# A helical minibinder at the surface of YybA

## The target and its site

YybA is a bacterial transcriptional regulator of the helix-turn-helix type. The sequence used here may represent a single domain of the protein.

Target sequence: MKEILREIGMIGRCCATISDIEFKEINLAKGQYLYLVRIYENPGIIQERVAAMLKVDRSTAAKAIKKLVEGGLVERVKEEGNKKELKLYCTPKGRKIYPFLEREEEHSVRVATEGMTQKEMRLAFDLLHRIRKNIEREWEDIKKGNPRRY

The starting binder is a helical miniprotein of 87 residues.

Starting sequence: SDEEEDEAEGAEFNEYLRGLSPRAITRLLEAAAERIEQGRATESDERVFLSASRRLLRRSGDPRYRRLYERAKRAVRASRAERRRRQ

Computed backbone of the complex, before any changes:
């Protein structure tokens, strides 16, 4: 049933477009909010972990995080005892922007789930999570260079 | 000091706000106010928010900033009262 993955794709594109339009007003470049949110919620996270959470490749995450650092929203800190890994933190400026990002995300959730019961929302999450875990395994295999088995 | 650090953060944040439209500034500060009203902000964030709102009102005659400042005062007062009840 191809419609399942096509529906997910349309939802993702609609939400991304809304967020990019809304956050352009506060001078965030396209997609920057995804990284800022993860770093705010996970102080000390390393770049590799952010890329894994967002399901983007390493170079994409590096470019986005570099822009956040240049814009004064994120800082890189070298941790004593782990010289190779830079820890990521929101700056005070980045922390003050987060309430707006959170409010907009929460509003999009309310709009998207309008008319759904709590039971329906829990079921939708559980089913989407199972779909994500299944496709994630295939995605990891493809990235390793393994051929798909039809 | 905490007060000196909060004042510096407030000044830095107001510099950022100067590059934004009044609509964007209002939406940012409204989101911050909501977080304070819900009891989800730190005392430092509350002080910086109040300072930023006051500075905006002093700088601009925009009626939205007066409303934001009054909301900021109520939100911070309510948050402080709630903290005392939990002591």
């Amino acid at each position: 049933m191809k419609e399942i993955l096509r529906e997910i794709g349309m939802i993702g594109r609609c939400c991304a477009t809304i967020s990019d339009i809304e956050f352009k007003e506060i001078n965030l470049a396209k997609g920057q909010y995804l990284y800022l949110v993860r770093i705010y919620e996970n102080p000390g996270i390393i770049q590799e972990r952010v890329a894994a959470m967002l399901k983007v490749d390493r170079s994409t995450a590096a470019k986005a995080i570099k822009k956040l650092v240049e814009g004064g929203l994120v800082e890189r800190v070298k941790e004593e005892g782990n010289k190779k890994e830079l820890k990521l933190y929101c700056t005070p400026k980045g922390r003050k922007i987060y309430p707006f990002l959170e409010r907009e995300e929460e509003h999009s959730v309310r709009v998207a789930t309008e008319g759904m019961t709590q039971k329906e929302m829990r079921l939708a999450f559980d089913l989407l999570h199972r779909i994500r875990k299944n496709i994630e395994r295939e995605w990891e295999d493809i990235k390793k260079g393994n051929p798909r088995r039809y | 000091s905490d007060e000196e650090e909060d004042e510096a953060e407030g000044a830095e944040f107001n510099e950022y706000l100067r590059g934004l439209s009044p609509r964007a500034i209002t939406r940012l500060l409204e989101a911050a106010a909501e977080r304070i009203e819900q009891g989800r902000a730190t005392e430092s964030d509350e002080r910086v928010f109040l300072s930023a709102s006051r500075r905006l009102l002093r700088r601009s005659g925009d009626p939205r900033y007066r409303r934001l400042y009054e909301r900021a005062k109520r939100a911070v007062r309510a948050s402080r009262a709630e903290r005392r009840r939990r002591q």

The site is largely helical and joins two stretches of the target, one from Glu22 to Asn27 and the other from Pro92 to Glu104, with Tyr40 alongside. Ile26, Ile97, Pro99 and Phe100 provide nonpolar surface. Around them lie the acidic Glu22, Glu25, Glu102 and Glu104 and the basic Lys93, Arg95, Lys96 and Arg103.

Every structure and outcome below reflects how a predictive model sees the interface, and none is a laboratory measurement. Each candidate is made from, and compared with, the best design so far, called the reference. All mutations are in the binder.

## The second helix and its surroundings

The first candidate carries R27E, and its predicted affinity decreases. In the starting design, Arg27 of the second helix forms salt bridges with the target's Glu22, Glu25 and Glu104 while resting against Phe100. With glutamate here, the complex can no longer be modelled with confidence, probably because a negative charge now faces an acidic cluster.

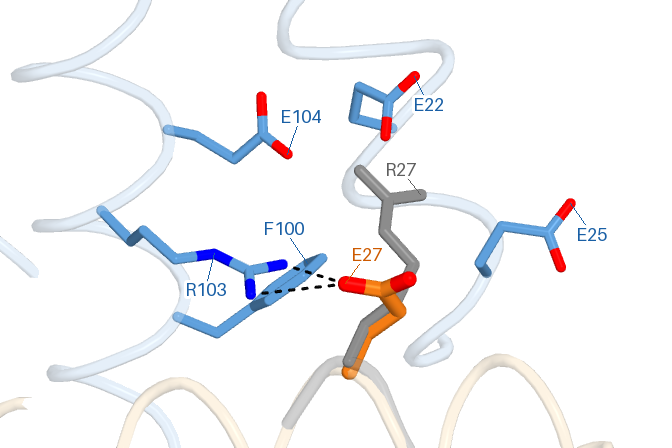
The R27E mutation beside target Glu22, Glu25, Phe100, Arg103 and Glu104, with the old side chain in gray, the new one in orange and target residues in blue. Only one of the repeated predictions is pictured each time, with dashes for its possible hydrogen bonds; the text goes by what most predictions agree on, which may be fewer bonds.

E34D, further along this helix, leaves predicted affinity essentially unchanged. Glu34 both lies against the target's Arg103 and pairs with its charge. The shorter aspartate keeps only the salt bridge, which suggests that the additional packing matters little. The reference retains glutamate.

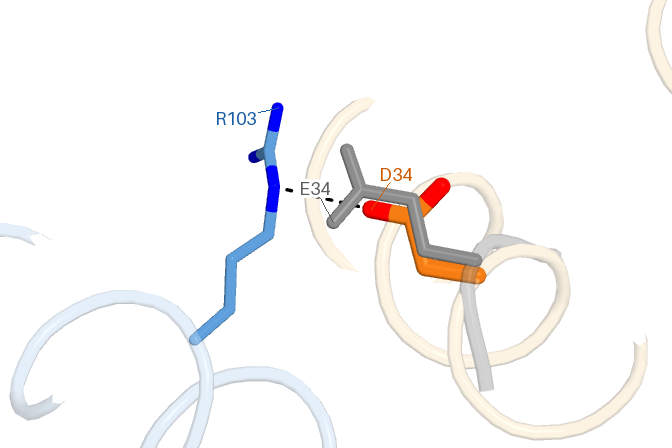
The E34D mutation and target Arg103.

With G19E, in the first helix, the candidate is level with the reference by the score. Gly19 only grazes the target's Asn27, and glutamate does no more, so the added charge appears to find no partner. Glycine stays.

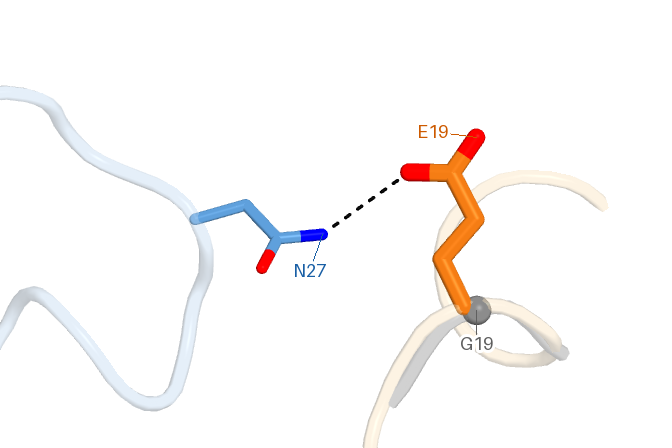
The G19E mutation and target Asn27.

Combining G19H with A32I also makes no appreciable difference to predicted affinity. His19 remains at the fringe of the target's Asn27. In the second helix, Ile32 settles against target Pro99, which alanine scarcely reached, but the binder's Leu28 loses contact with target Ile26. Gain and loss may cancel, and neither mutation is kept.

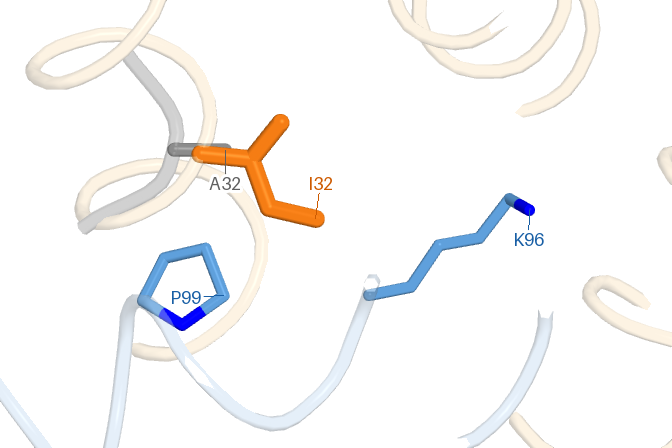
The A32I mutation with target Lys96 and Pro99.

The pair F13L and R40W is far inferior by the score. In the reference, Phe13 of the first helix lies against the target's Lys96, and Arg40, in the loop after the second helix, forms a salt bridge with Glu102. The candidate gives up both the aromatic ring and the positive charge, and has no reliable pose. Either loss could be responsible.

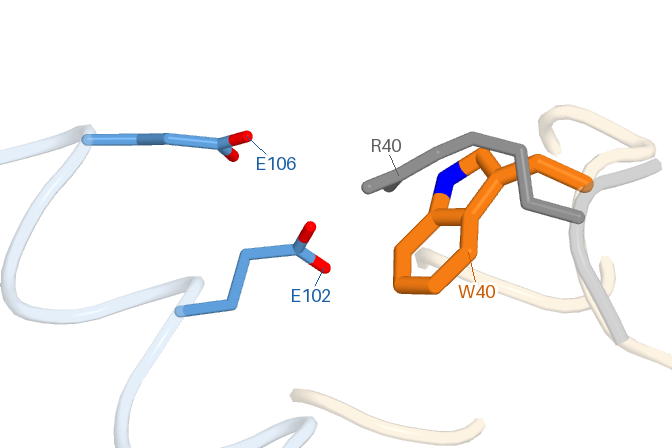
The R40W mutation near target Glu102 and Glu106, with the candidate superimposed on the reference pose.

## The third helix and the residues around target Lys96

Predicted affinity increases with R59Q, in the third helix. Neither arginine nor glutamine makes a lasting contact with the target here. Elsewhere, binder Glu34 stops packing against Arg103, and binder Arg35 loses its hydrogen bond to Tyr40 and its contact with Tyr98. Like charges also draw together, binder Glu34 with Glu106 and binder Arg47 with Lys96. These shifts do not explain the gain, but the candidate becomes the reference.

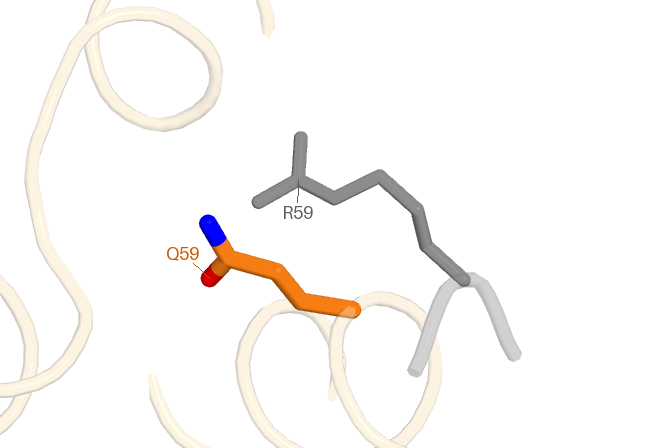
The R59Q mutation, with the previous binder superimposed on the new pose and no target residue near enough to be drawn.

S44D, near the start of the same helix, is superior by the score. Ser44 hardly reaches the target's Arg95 and Lys96, whereas aspartate packs against both and forms salt bridges with them. A small acidic side chain evidently complements this basic patch, and S44D joins R59Q in the reference.

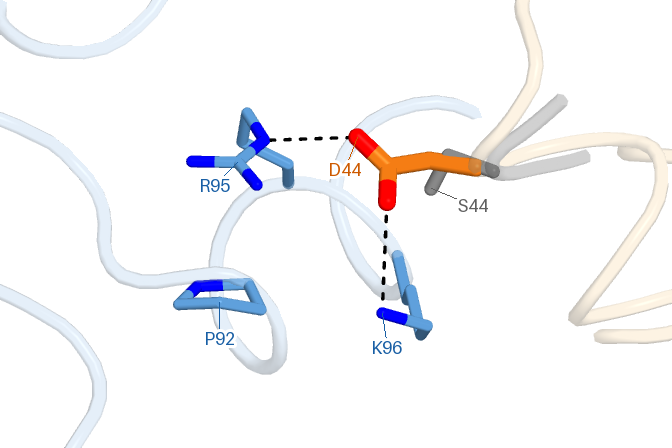
The S44D mutation with target Pro92, Arg95 and Lys96.

For E9Q, in the first helix, predicted affinity decreases sharply. Glutamine rests on the target's Pro92 just as glutamate does. However, binder Asp44 loses all contact with Arg95 and no longer packs against Lys96, and the return of the Glu34 packing and the Arg35 hydrogen bond does not compensate. Since the two side chains have similar shapes, the charge of Glu9 probably helps to seat the binder at the basic patch.

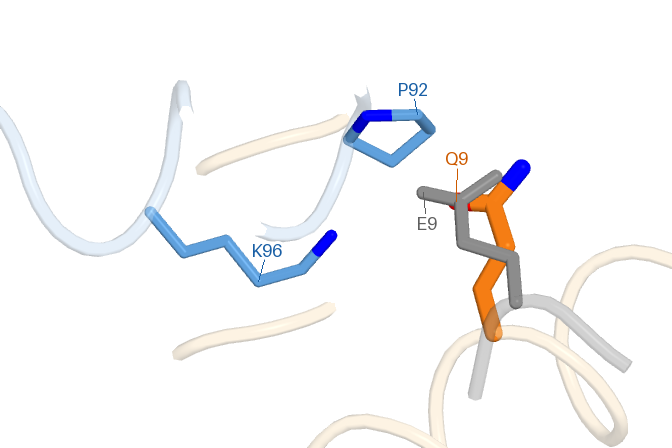
The E9Q mutation with target Pro92 and Lys96.

R35H, at the end of the second helix, is indistinguishable from the reference by the score. Arg35 lies against the target's Tyr98 and Pro99 and forms a salt bridge with Glu102. Histidine keeps the Pro99 contact and hydrogen-bonds to Glu102, while binder Asp44 stops packing against Arg95. A hydrogen bond thus seems an adequate substitute for the ion pair, although arginine is retained.

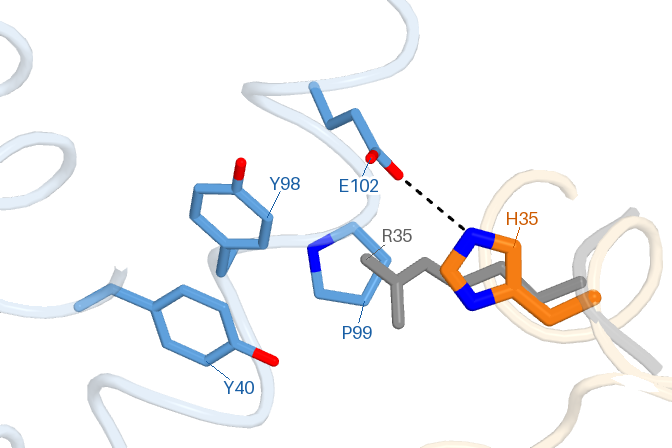
The R35H mutation with target Tyr40, Tyr98, Pro99 and Glu102.

## The face of the first helix

F13Y adds only a hydroxyl group, and predicted affinity decreases greatly. Tyrosine lies against the target's Lys96 as phenylalanine does, so the contacts offer no explanation. There may be little room for a polar atom at the tip of the ring.

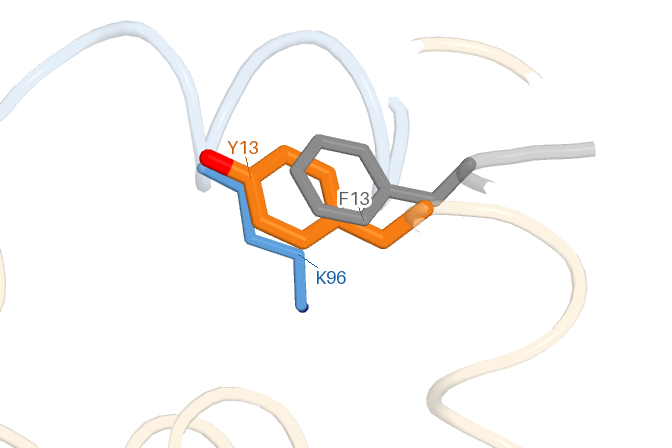
The F13Y mutation and target Lys96.

The Y16D candidate is much inferior by the score. Tyr16 spans the two stretches of the site, hydrogen-bonding to the backbone of target Ile26 and packing against Lys93 and Ile97. With aspartate, the binder's placement becomes uncertain. This short, charged side chain presumably can neither reach the backbone nor cover the nonpolar surface.

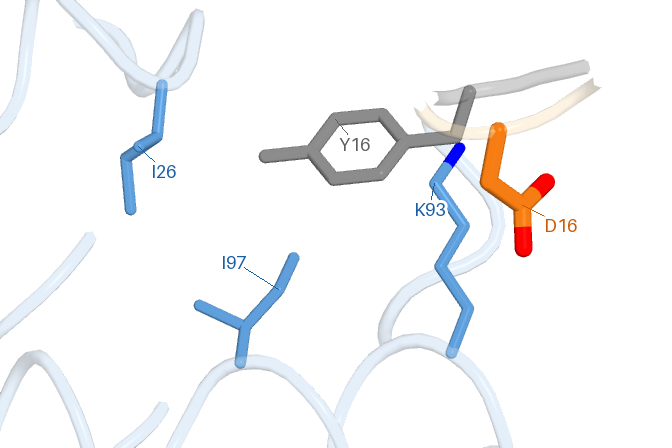
The Y16D mutation with target Ile26, Lys93 and Ile97, the candidate being superimposed on the reference pose.

A large decrease in predicted affinity follows F13G. Glycine removes the ring that lies against the target's Lys96, and no dependable pose remains. It may also weaken the helix. Taken with the tyrosine result, this suggests that position 13 needs bulk of a particular shape and polarity.

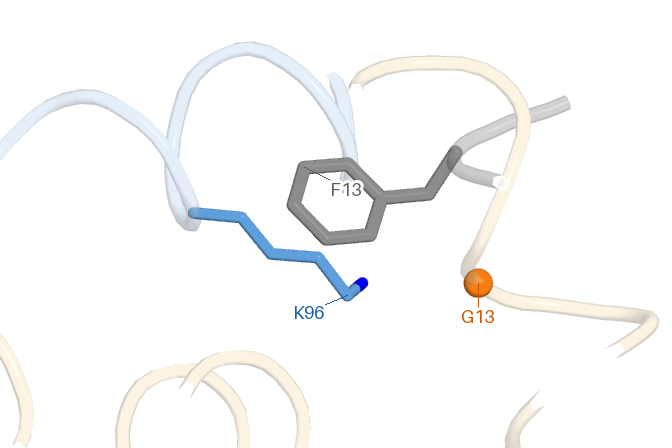
The F13G mutation and target Lys96, with the candidate superimposed on the reference pose.

## The surface from target Arg95 to Pro99 and the binder helices around it

By the score, D45F is markedly inferior. Asp45 of the third helix, which paired with the target's Arg95 in the starting design, now only brushes Pro99. Phenylalanine packs against Lys96 and Pro99, and binder Arg35 regains its hydrogen bond to Tyr40. Yet the neighboring Asp44 loses Arg95 altogether, along with its packing against Lys96. The ring appears to gain its contacts at the expense of more valuable ones.

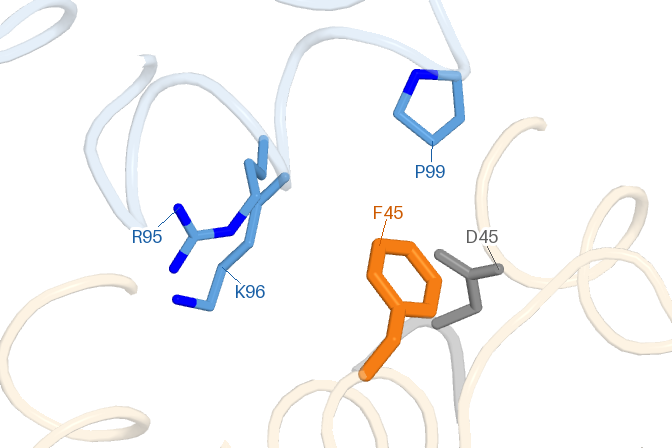
The D45F mutation with target Arg95, Lys96 and Pro99, the previous binder being superimposed on the new pose.

When R35S and D45E are made together, predicted affinity decreases steeply. Ser35 keeps the contact with target Pro99 but loses Tyr98 and Glu102, and Glu45 only skims Tyr40 and Arg95. New contacts arise, from binder Glu9 to Lys96, Glu34 to Arg103 and Arg40 to Glu106, but Asp44 suffers the same losses as with D45F. A larger residue at position 45 may again be disruptive, although its effect cannot be separated from that of the serine.

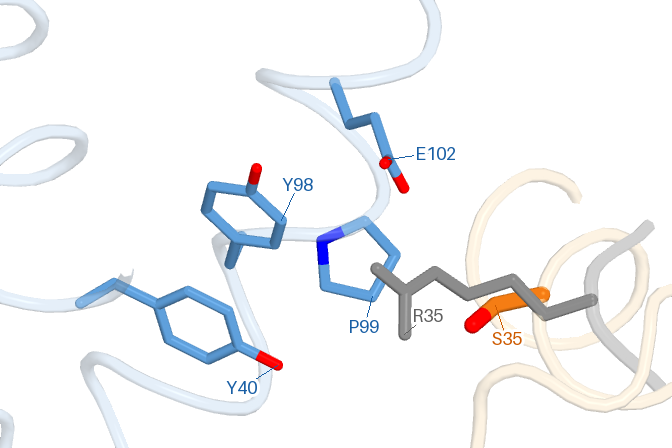
The R35S mutation with target Tyr40, Tyr98, Pro99 and Glu102.

The candidate with F13W and A24Q proves far inferior by the score. Both mutations enlarge side chains that already meet the target, Phe13 at Lys96 and Ala24, in the second helix, at Glu25. No convincing binding mode emerges. Crowding at either position is plausible, and the pair does not show which matters.

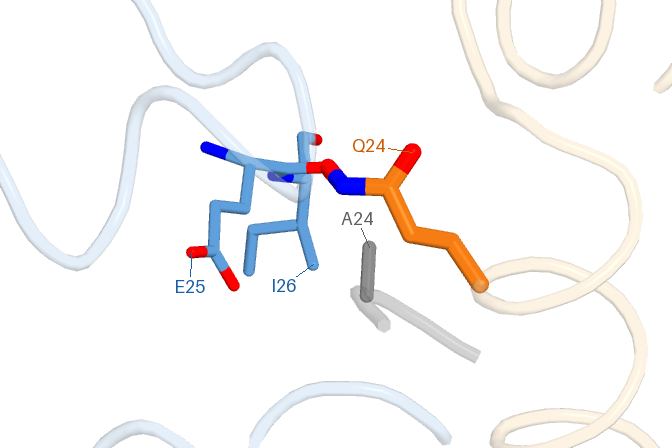
The A24Q mutation with target Glu25 and Ile26.

Predicted affinity decreases with V48I, in the third helix. Val48 sits against the target's Lys96. Isoleucine keeps that contact and extends to Pro99, but binder Asp44 no longer packs against Arg95. The extra methyl group may nudge the helix from its preferred position.

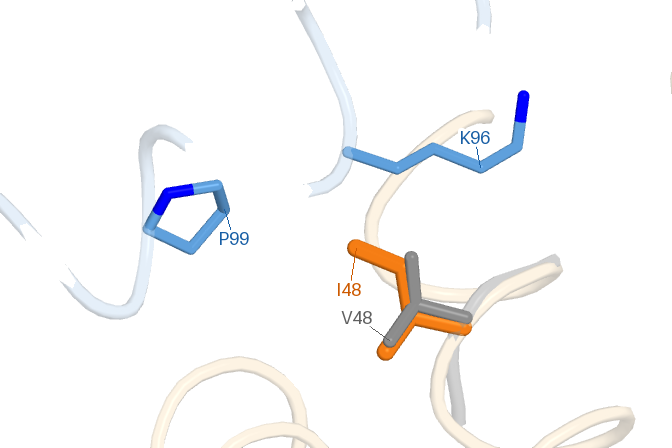
The V48I mutation with target Lys96 and Pro99.

D44W brings a severe decrease in predicted affinity. It removes the carboxylate that pairs with the target's Arg95 and Lys96, and the complex cannot be placed with any assurance. Because serine was accommodated here, the bulk of tryptophan probably adds to the cost of the lost charge.

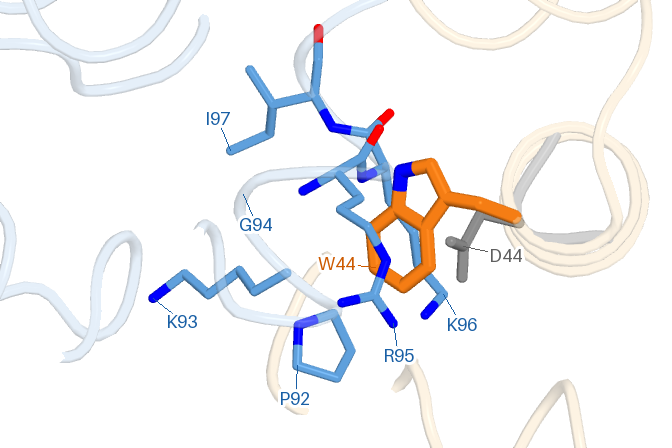
The D44W mutation beside target Pro92, Lys93, Gly94, Arg95, Lys96 and Ile97, with the candidate superimposed on the reference pose.

With R47E and E82A together, predicted affinity increases. Arg47 of the third helix packs against the target's Lys96, bringing like charges close. Glutamate preserves the packing and replaces that repulsion with a salt bridge. Position 82, in the fourth helix, has no persistent target contact before or after. The charge reversal is the likelier cause, though it is not tested alone, and both mutations enter the reference.

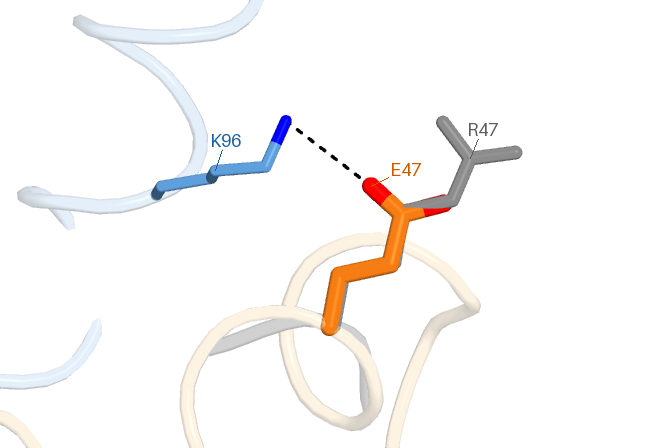
The R47E mutation and target Lys96.

V48A is inferior to this reference by the score. Alanine hardly reaches the target's Lys96, against which valine packs. Binder Asp44 loses Arg95, and binder Glu30 loses a salt bridge with Arg103. New contacts from binder Ala32 to Pro99, Arg40 to Glu106 and Asp45 to Arg95 do not make up the difference. Since a larger and a smaller residue both lower predicted affinity, valine seems to match the available space.

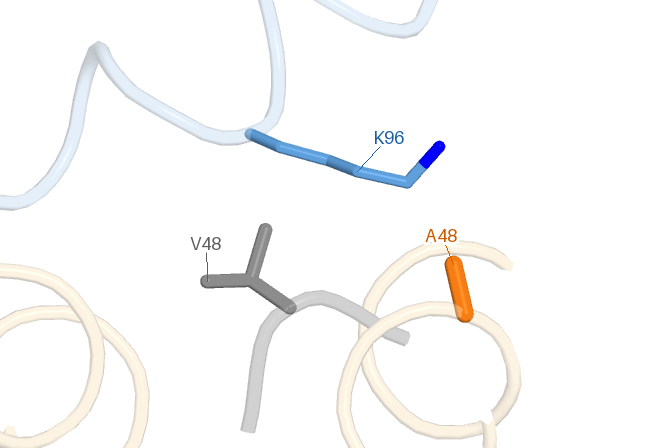
The V48A mutation and target Lys96, with the previous binder superimposed on the new pose.

## The interface as a whole

The best design carries S44D, R47E, R59Q and E82A. It is far superior to the starting design by the score, and its interface is predicted with confidence.

Final sequence: SDEEEDEAEGAEFNEYLRGLSPRAITRLLEAAAERIEQGRATEDDEEVFLSASRRLLRQSGDPRYRRLYERAKRAVRASRAARRRRQ

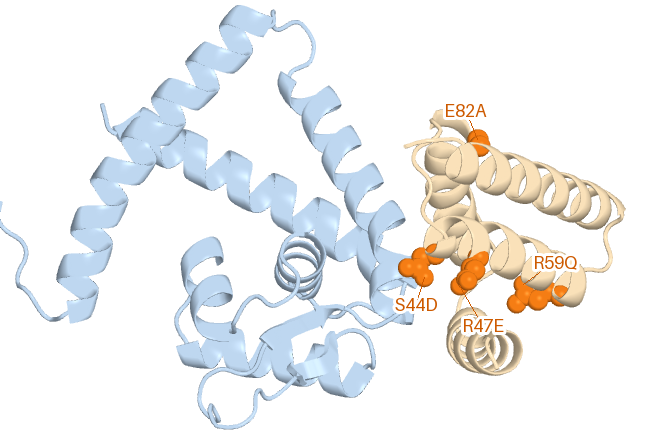
The final complex, with the target in pale blue, the binder in pale orange and the side chains that differ from the start as orange spheres.

The predictions favor a binder that answers each charged region of YybA with the opposite charge. Arg27 meets the acidic cluster of target Glu22, Glu25 and Glu104, supported by Arg23. Around target Arg95 and Lys96, the preference is for acidic residues: Asp44, Glu9 and probably Glu47. Binder Glu30 and Glu34 pair with Arg103, while Arg35 and Arg40 pair with Glu102. This edge is more tolerant, accepting aspartate at position 34 and histidine at 35.

Between the charges, the predictions favor closely fitted packing. Phe13 and Val48 lie against target Lys96, and Tyr16 combines packing with a hydrogen bond to the backbone of Ile26. Leu20, Leu28 and Ala31, which no candidate alters, cover target Ile26, Pro99 and Phe100. Position 19 appears to contribute little.

The changes to avoid are an acid at position 27, loss of the charge at 9, removal of the ring at 13 or 16, even an added hydroxyl at 13, bulky residues at 44 or 45, and a change of size at 48. Additional nonpolar contact with target Pro99 brings no predicted benefit in these candidates, particularly when it loosens the hold of Asp44 on the basic patch.